Substitutions in a nanobody directed at an HTH cro/C1-type domain

The target, an HTH cro/C1-type domain-containing protein from Oceanospirillaceae, had the sequence MLVLDSNAGVGLLIEELYLKPTGMSASEAAELCKLPEDEFNAILRGELPMNHKRALSLSRGFNTHISFFQNYIPKETNE

The starting nanobody had the sequence QVQLQESGGGLVQPGGSLRLSCAASGSVSNIVLMGWYRQAPGKQREQVATILSSGLIQYADSVKGRFTISRDNAKNTVYLQMNSLKPEDTAVYYCNAELRRGPPGLEESWGQGTQVTVSS

Backbone model:
Amino acid sequence: MLVLDSNAGVGLLIEELYLKPTGMSASEAAELCKLPEDEFNAILRGELPMNHKRALSLSRGFNTHISFFQNYIPKETNE
Amino acid sequence: QVQLQESGGGLVQPGGSLRLSCAASGSVSNIVLMGWYRQAPGKQREQVATILSSGLIQYADSVKGRFTISRDNAKNTVYLQMNSLKPEDTAVYYCNAELRRGPPGLEESWGQGTQVTVSS
Repeated sequence: MLVLDSNAGVGLLIEELYLKPTGMSASEAAELCKLPEDEFNAILRGELPMNHKRALSLSRGFNTHISFFQNYIPKETNE
Repeated sequence: QVQLQESGGGLVQPGGSLRLSCAASGSVSNIVLMGWYRQAPGKQREQVATILSSGLIQYADSVKGRFTISRDNAKNTVYLQMNSLKPEDTAVYYCNAELRRGPPGLEESWGQGTQVTVSS
């Protein structure tokens, strides 16, 4: 059973839950989410961290509650 | 359309183990993901472990190597084996399911939560 790295996990979730089941291309999905295609592809490759703006864009584009993507925003300590 | 019933929470000493169960009933054929989240007092709910219908598994970094998620497809039940428990694992643990509603959207369903307390 494959265990995903948390840094790459959001991109793999998007592919498995949204792209593969619908046949949607990355270009089509980026347009749906109103994200620059380069940024969307970087998210898919695990090269960009999740943040609130990206979580909002993804949730609106994919019609999924924002809490799903917000759970992947890295925790940061301001100590 | 999907009901989730959690069990297995409780009080345990540091270093101990617990096993959570979450049984799904109702329109279970639409489930594409099940998993566990947790919420400690004063904190946001955070992902702990998820398992996709494809068999892919994802863990939060804080629980890797200590927690194991598994699924019994015949019973539509997921389990969370929690080993080497620490006081910071203390939280209400919620079962979550994501269901396909229509392309591409997902609808979430949540259990009522089960308390896990790790007492030092």

The site comprised the target's N-terminal segment, a helical stretch bearing Leu13, Glu16, Leu17 and Tyr18, and the region from Phe62 to Tyr72. The nanobody's CDR2 lay against the first two, while CDR3 reached from Leu17 to Phe68. Nanobody numbering is sequential, and every substitution below is in the nanobody. All structures and binding outcomes here were computed, not measured. Each variant was built on and compared with the best design so far, the incumbent.

The first variant was Thr50Gln, at a CDR2 residue that only grazed target Tyr72. It was predicted to stabilize the complex greatly and became the incumbent. The longer amide side chain hydrogen-bonded to Tyr72, a plausible source of the gain, although contacts also shifted elsewhere and binder Ile57 lost its backbone pairing with target Leu2 and Leu4.

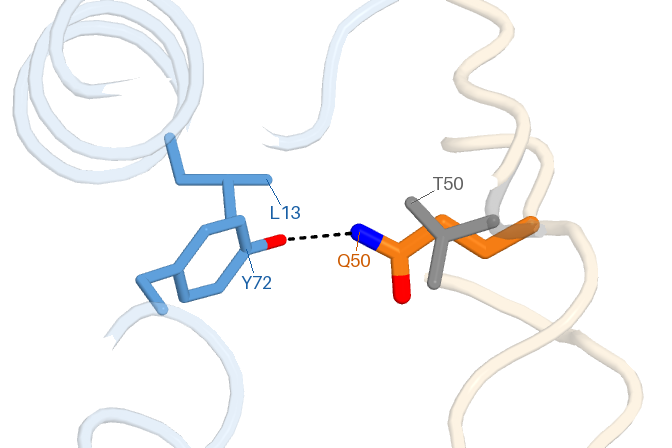
Thr50Gln beside target Leu13 and Tyr72, with the old side chain gray, the new one orange and target residues blue. These views use one predicted model apiece and draw its polar contacts as dashes; a bond that most other predictions lack is treated as absent in the text.

Ile57Glu+Glu98Arg replaced a CDR2 residue resting on target Met1 and a CDR3 residue that hydrogen-bonded to target His65 and lay against Phe68. The calculation strongly disfavored the pair. Glu57 found no lasting partner, and Arg98 kept Phe68 but lost His65. Either the lost nonpolar contact or the lost hydrogen bond could have been responsible.

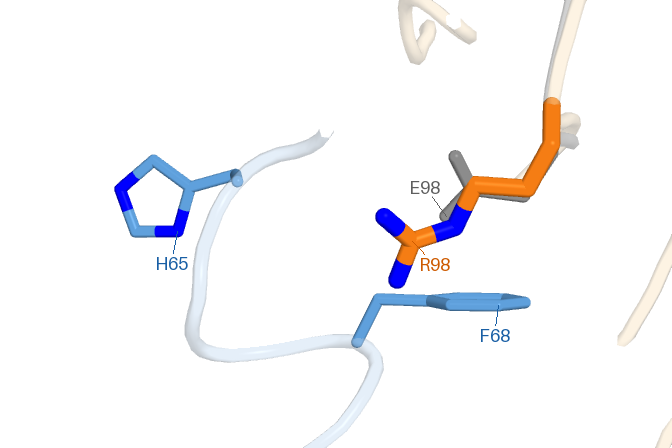
Glu98Arg with target His65 and Phe68.

Arg100Trp changed a CDR3 residue that hydrogen-bonded to the backbone of target Leu17. The variant was expected to reduce affinity sharply. No reliable binding arrangement emerged, so the cause could not be read from contacts.

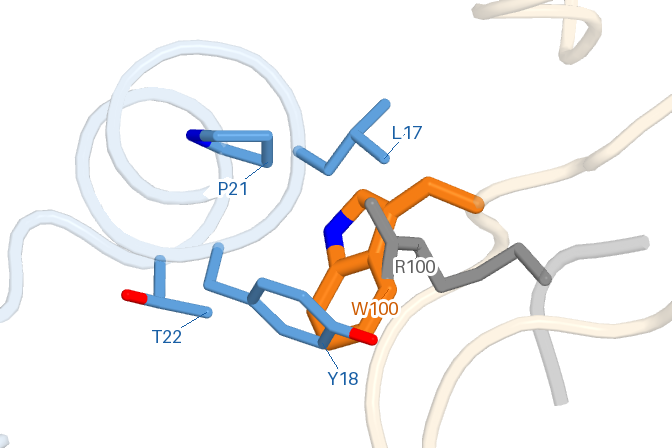
Arg100Trp with target Leu17, Tyr18, Pro21 and Thr22.

Tyr59Leu altered a CDR2 side chain lying against target Met1 and Val3. Predicted binding was essentially unchanged, and the incumbent stayed. Leucine retained only Val3, suggesting that the Met1 contact mattered little.

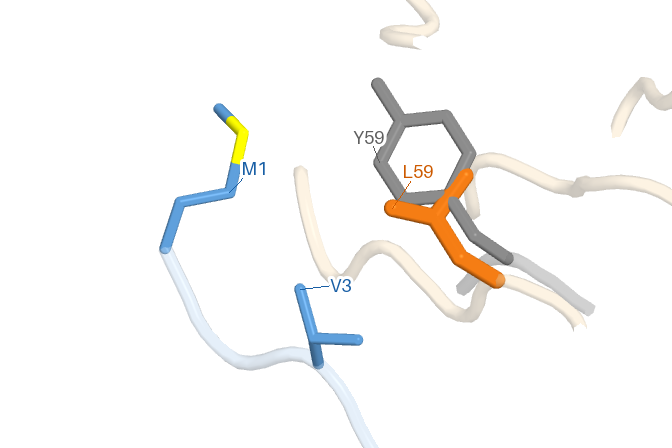
Tyr59Leu with target Met1 and Val3.

Gln58Leu+Arg100Trp+Pro104Ile spanned CDR2 and CDR3. Gln58 had touched target Leu13 and hydrogen-bonded to Tyr72 and the Gly9 backbone, Arg100 had bonded to the Leu17 backbone, and Pro104 had rested on Tyr18 and Phe62. The combination came out ahead in the prediction and was carried forward. Leu58 settled against Gly9 and Leu13, and Trp100 against Thr22. Ile104 kept both aromatic partners and added a backbone hydrogen bond to Asn63, perhaps because isoleucine has the backbone NH that proline lacks. No single substitution could be credited, but the effect of Trp100 evidently depended on its company.

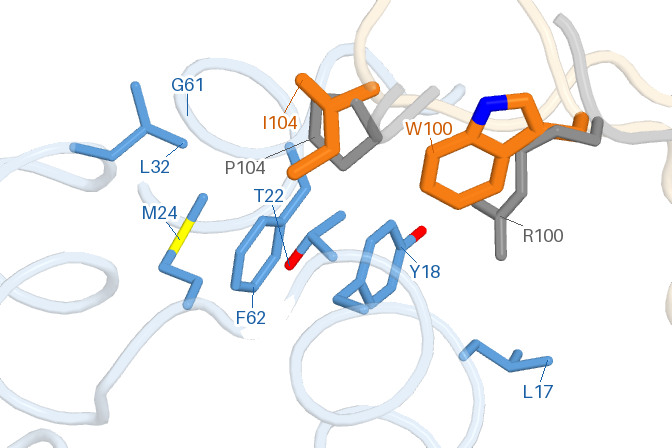
Pro104Ile and Arg100Trp among target residues including Leu17, Tyr18, Thr22 and Phe62.

In Val32Trp+Ser54Asp+Glu108Gly, the outgoing valine of CDR1 contacted target Leu17, the serine of CDR2 skirted Glu16, and the glutamate of CDR3 hydrogen-bonded to His65. This variant was predicted to destabilize the complex severely. Trp32 lay against Pro21 instead of Leu17, Asp54 put a negative charge near Glu16, and both Gly108 and binder Glu98 were out of contact with His65. Charge repulsion and the loss of His65 were both likely contributors.

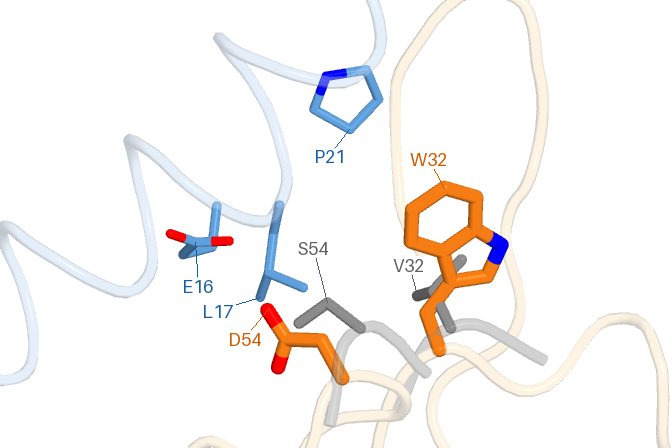
Val32Trp and Ser54Asp with target Glu16, Leu17 and Pro21.

Glu98Tyr+Ile104Leu exchanged the glutamate bonded to target His65 and the isoleucine lying on Tyr18 and Phe62. The pair was predicted to impair binding and was dropped. Tyr98 touched Phe68 but not His65, while Leu104 held Phe62 and Asn63 but gave up Tyr18. Glutamate may have suited the histidine better, and branching nearer the backbone may have suited the aromatic patch, but the effects were not separated.

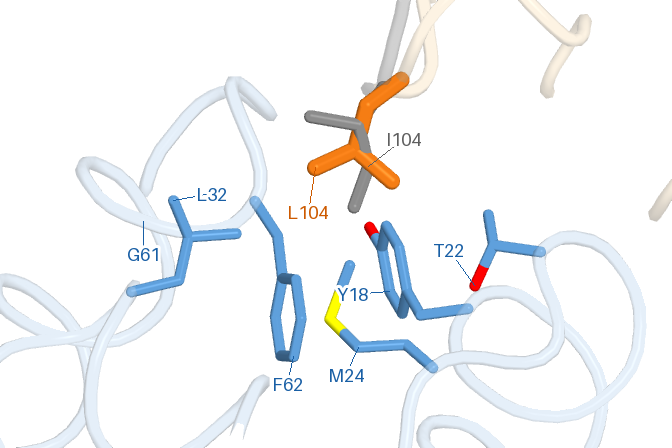
Ile104Leu among target residues including Tyr18, Thr22 and Phe62.

Ser54Thr+Tyr59Phe made conservative changes to residues at the edge of target Glu16 and against Val3, respectively. The calculation showed no real preference, so the incumbent remained. Thr54 still only brushed Glu16, and Phe59 touched Met1 as well as Val3. The tyrosine hydroxyl appeared dispensable.

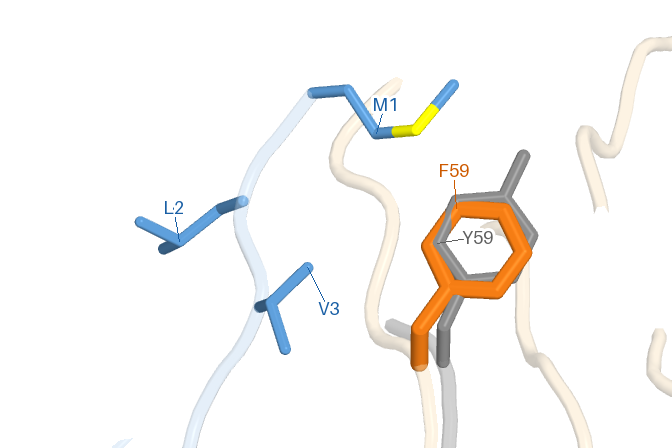
Tyr59Phe with target Met1, Leu2 and Val3.

Gln50Thr+Gly102Ser removed the glutamine bonded to target Tyr72 and replaced a CDR3 glycine that had no stable partner. The variant was expected to enhance affinity and became the incumbent. Neither new residue made a persistent target contact, leaving the gain unexplained. Gln50, helpful earlier, was not needed in this setting.

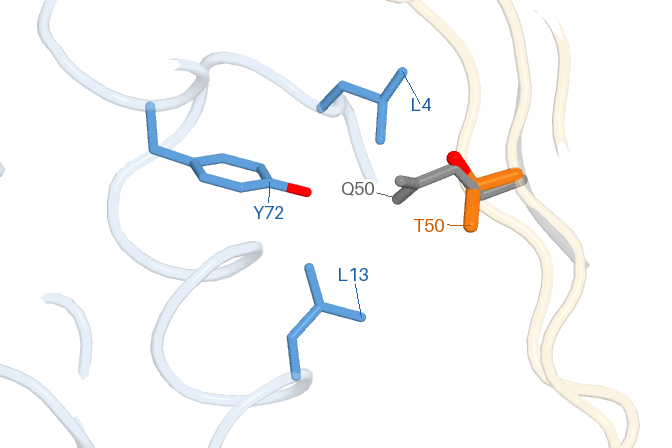
Gln50Thr with target Leu4, Leu13 and Tyr72.

Leu33Phe+Thr50Asn+Leu106Tyr came next. Leu33 of CDR1 bridged target Leu17 and Phe68, Thr50 lacked a regular partner, and Leu106 of CDR3 nestled against Tyr18, Thr64 and Phe68, with backbone hydrogen bonds to Asn63 and Thr64. The variant fell far behind in the prediction and yielded no dependable model of the complex. Aromatic rings may have been too large for the spaces the leucines filled, though Asn50 could not be ruled out.

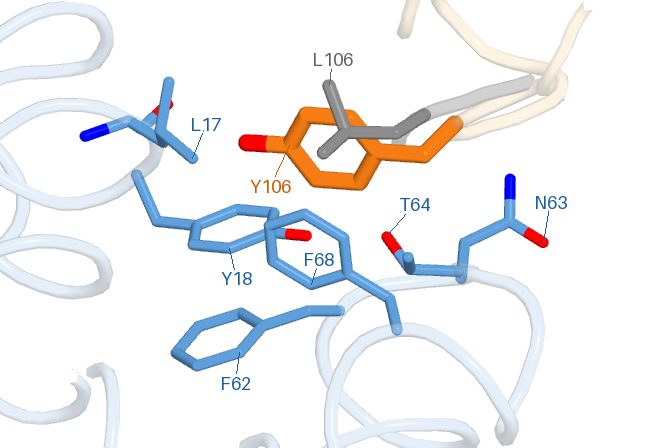
Leu106Tyr, laid onto the earlier design's pose, with target residues including Tyr18, Thr64 and Phe68.

Val32Ala+Ser54Arg shortened the valine touching target Leu17 and replaced the serine, which by then hydrogen-bonded to Glu16. Predicted to improve binding, the pair was adopted. Arg54 formed a salt bridge with Glu16, despite the like charge of target Lys20 nearby. Ala32 scarcely reached Leu17, but binder Trp100 shifted from Thr22 onto Leu17 and Pro21, and Ile104 picked up Thr22. The gain plausibly combined charge pairing with extra room for the tryptophan.

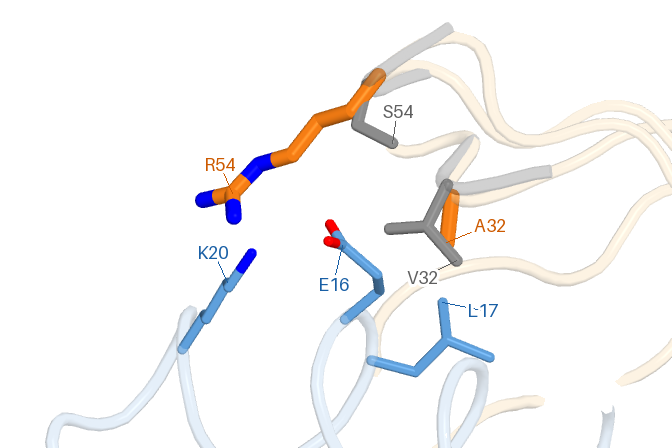
Ser54Arg and Val32Ala with target Glu16, Leu17 and Lys20.

Ile57Thr+Leu58Val+Tyr59Asp changed consecutive CDR2 residues. Leu58 lay against target Leu4 and Leu13, while its neighbors only skimmed the N-terminal segment. The calculation disfavored this variant by a wide margin. Thr57 touched Met1 and bonded to the Leu2 backbone, Val58 exchanged Leu4 for Gly9, and Asp59 sat against Val3. Binder Leu52 also lost target Leu17. Shorter and more polar side chains probably served this greasy surface less well.

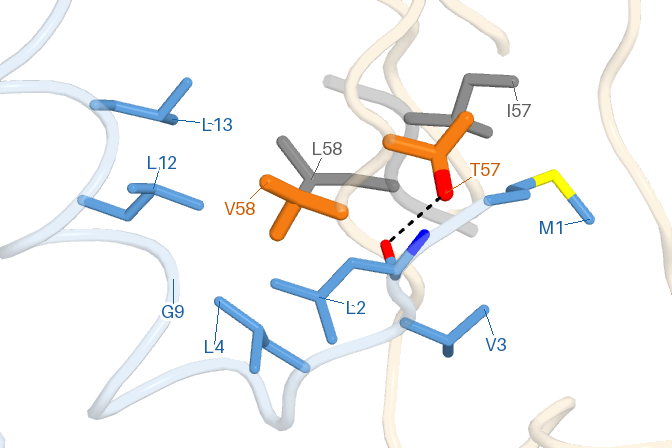
Leu58Val and Ile57Thr with target residues including Met1, Leu2, Leu4 and Leu13.

Ile104Ser+Glu108Thr replaced the isoleucine covering target Tyr18, Thr22 and Phe62 and the glutamate resting on His65. A large reduction in affinity was expected, and the nanobody could not be placed with confidence. Serine would have covered little of the aromatic patch, though the shorter Thr108 may have shared the blame.

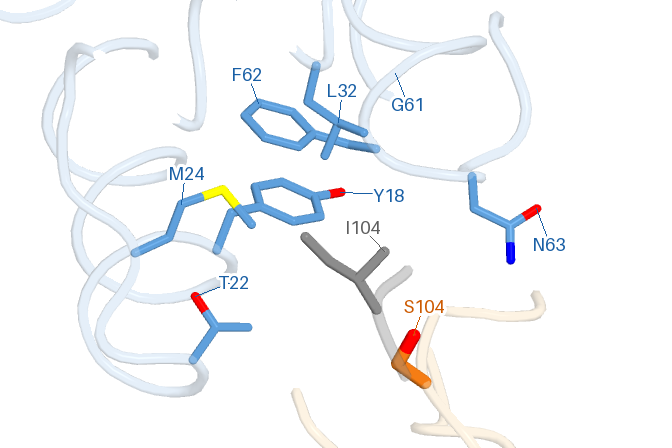
Ile104Ser, laid onto the earlier design's pose, with target residues including Tyr18, Thr22 and Phe62.

Leu58Tyr+Ile104Asp changed the leucine against target Leu4 and Leu13 along with the same isoleucine. The pair was predicted to destabilize the complex greatly, again without a trustworthy structure. Tyrosine might have crowded the leucines, and aspartate would have brought a charge to a largely nonpolar surface.

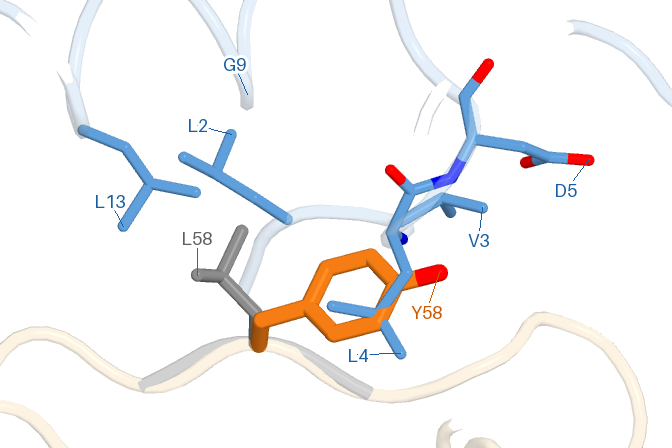
Leu58Tyr, laid onto the earlier design's pose, with target residues including Leu4, Gly9 and Leu13.

Leu52Tyr+Leu56Val+Leu58Asn altered the leucines of CDR2. Leu52 lay across target Leu13, Glu16 and Leu17, Leu56 made only glancing contacts nearby, and Leu58 met Leu4 and Leu13. The variant came out far behind in the prediction, with no credible binding mode. Added bulk at 52 and polarity at 58 may have disrupted the packing around Leu13.

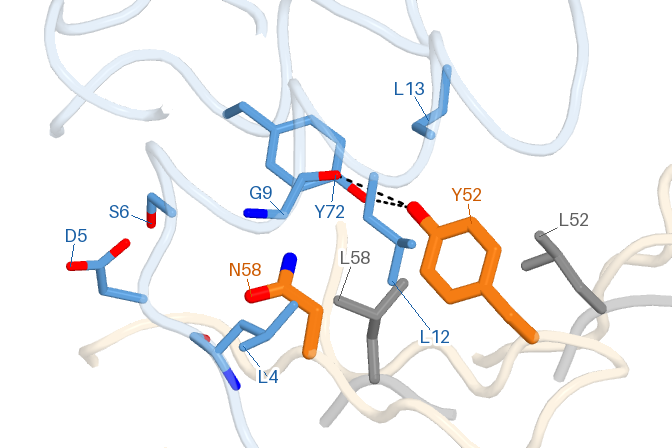
Leu52Tyr and Leu58Asn with target residues including Leu4, Leu13 and Tyr72.

Ala32Val restored the original residue where alanine just brushed target Leu17. It was predicted to impair binding severely and was rejected. Valine regained Leu17, but binder Trp100 lost Leu17 and Pro21, and Ile104 lost Thr22. This lone substitution showed that alanine mattered in this design, probably because valine competed with the tryptophan for space.

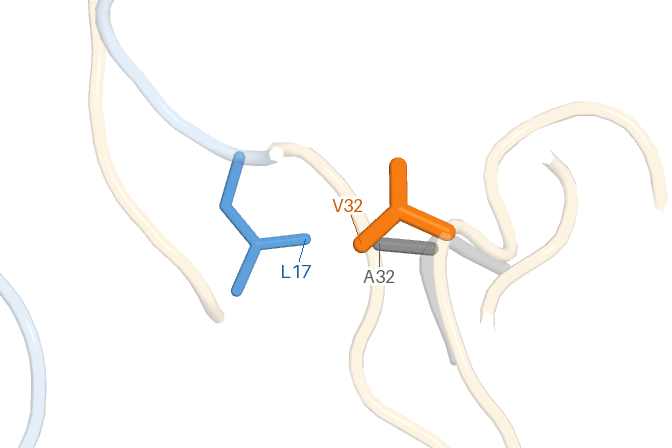
Ala32Val with target Leu17.

The best design overall was therefore the incumbent established by Val32Ala+Ser54Arg. It differed from the start by Val32Ala+Ser54Arg+Gln58Leu+Arg100Trp+Gly102Ser+Pro104Ile, had a confidently modelled interface, and was expected to enhance affinity greatly over the starting nanobody.

Its sequence was QVQLQESGGGLVQPGGSLRLSCAASGSVSNIALMGWYRQAPGKQREQVATILSRGLILYADSVKGRFTISRDNAKNTVYLQMNSLKPEDTAVYYCNAELWRSPIGLEESWGQGTQVTVSS

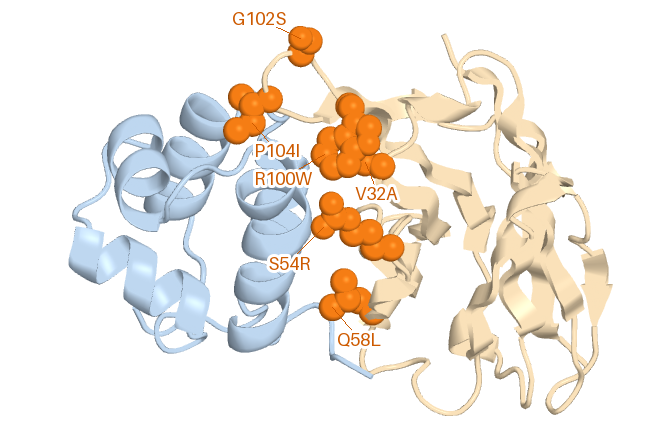
The final complex, with the target pale blue, the nanobody pale orange and side chains that differ from the start as orange spheres.

For this target, the predictions favored aliphatic side chains over the nonpolar surfaces: binder Leu52 and Leu58 around target Leu13, Leu33 between Leu17 and Phe68, and Ile104 and Leu106 around Tyr18. They favored Trp100 on target Leu17 and Pro21, paired with a small residue at binder position 32. The best design's polar contacts came from Arg54 opposite target Glu16, Glu98 and Glu108 beside His65, and framework Tyr37 and Gln47 at Asn71 and Tyr72. Position 59 tolerated leucine or phenylalanine, and the preference at 50 depended on context. The calculation disfavored variants with larger residues at 32, an acid at 54, replacements for either glutamate, aromatics in place of the interface leucines, or polar residues in place of Leu58 or Ile104, although most of these were tested only in combination.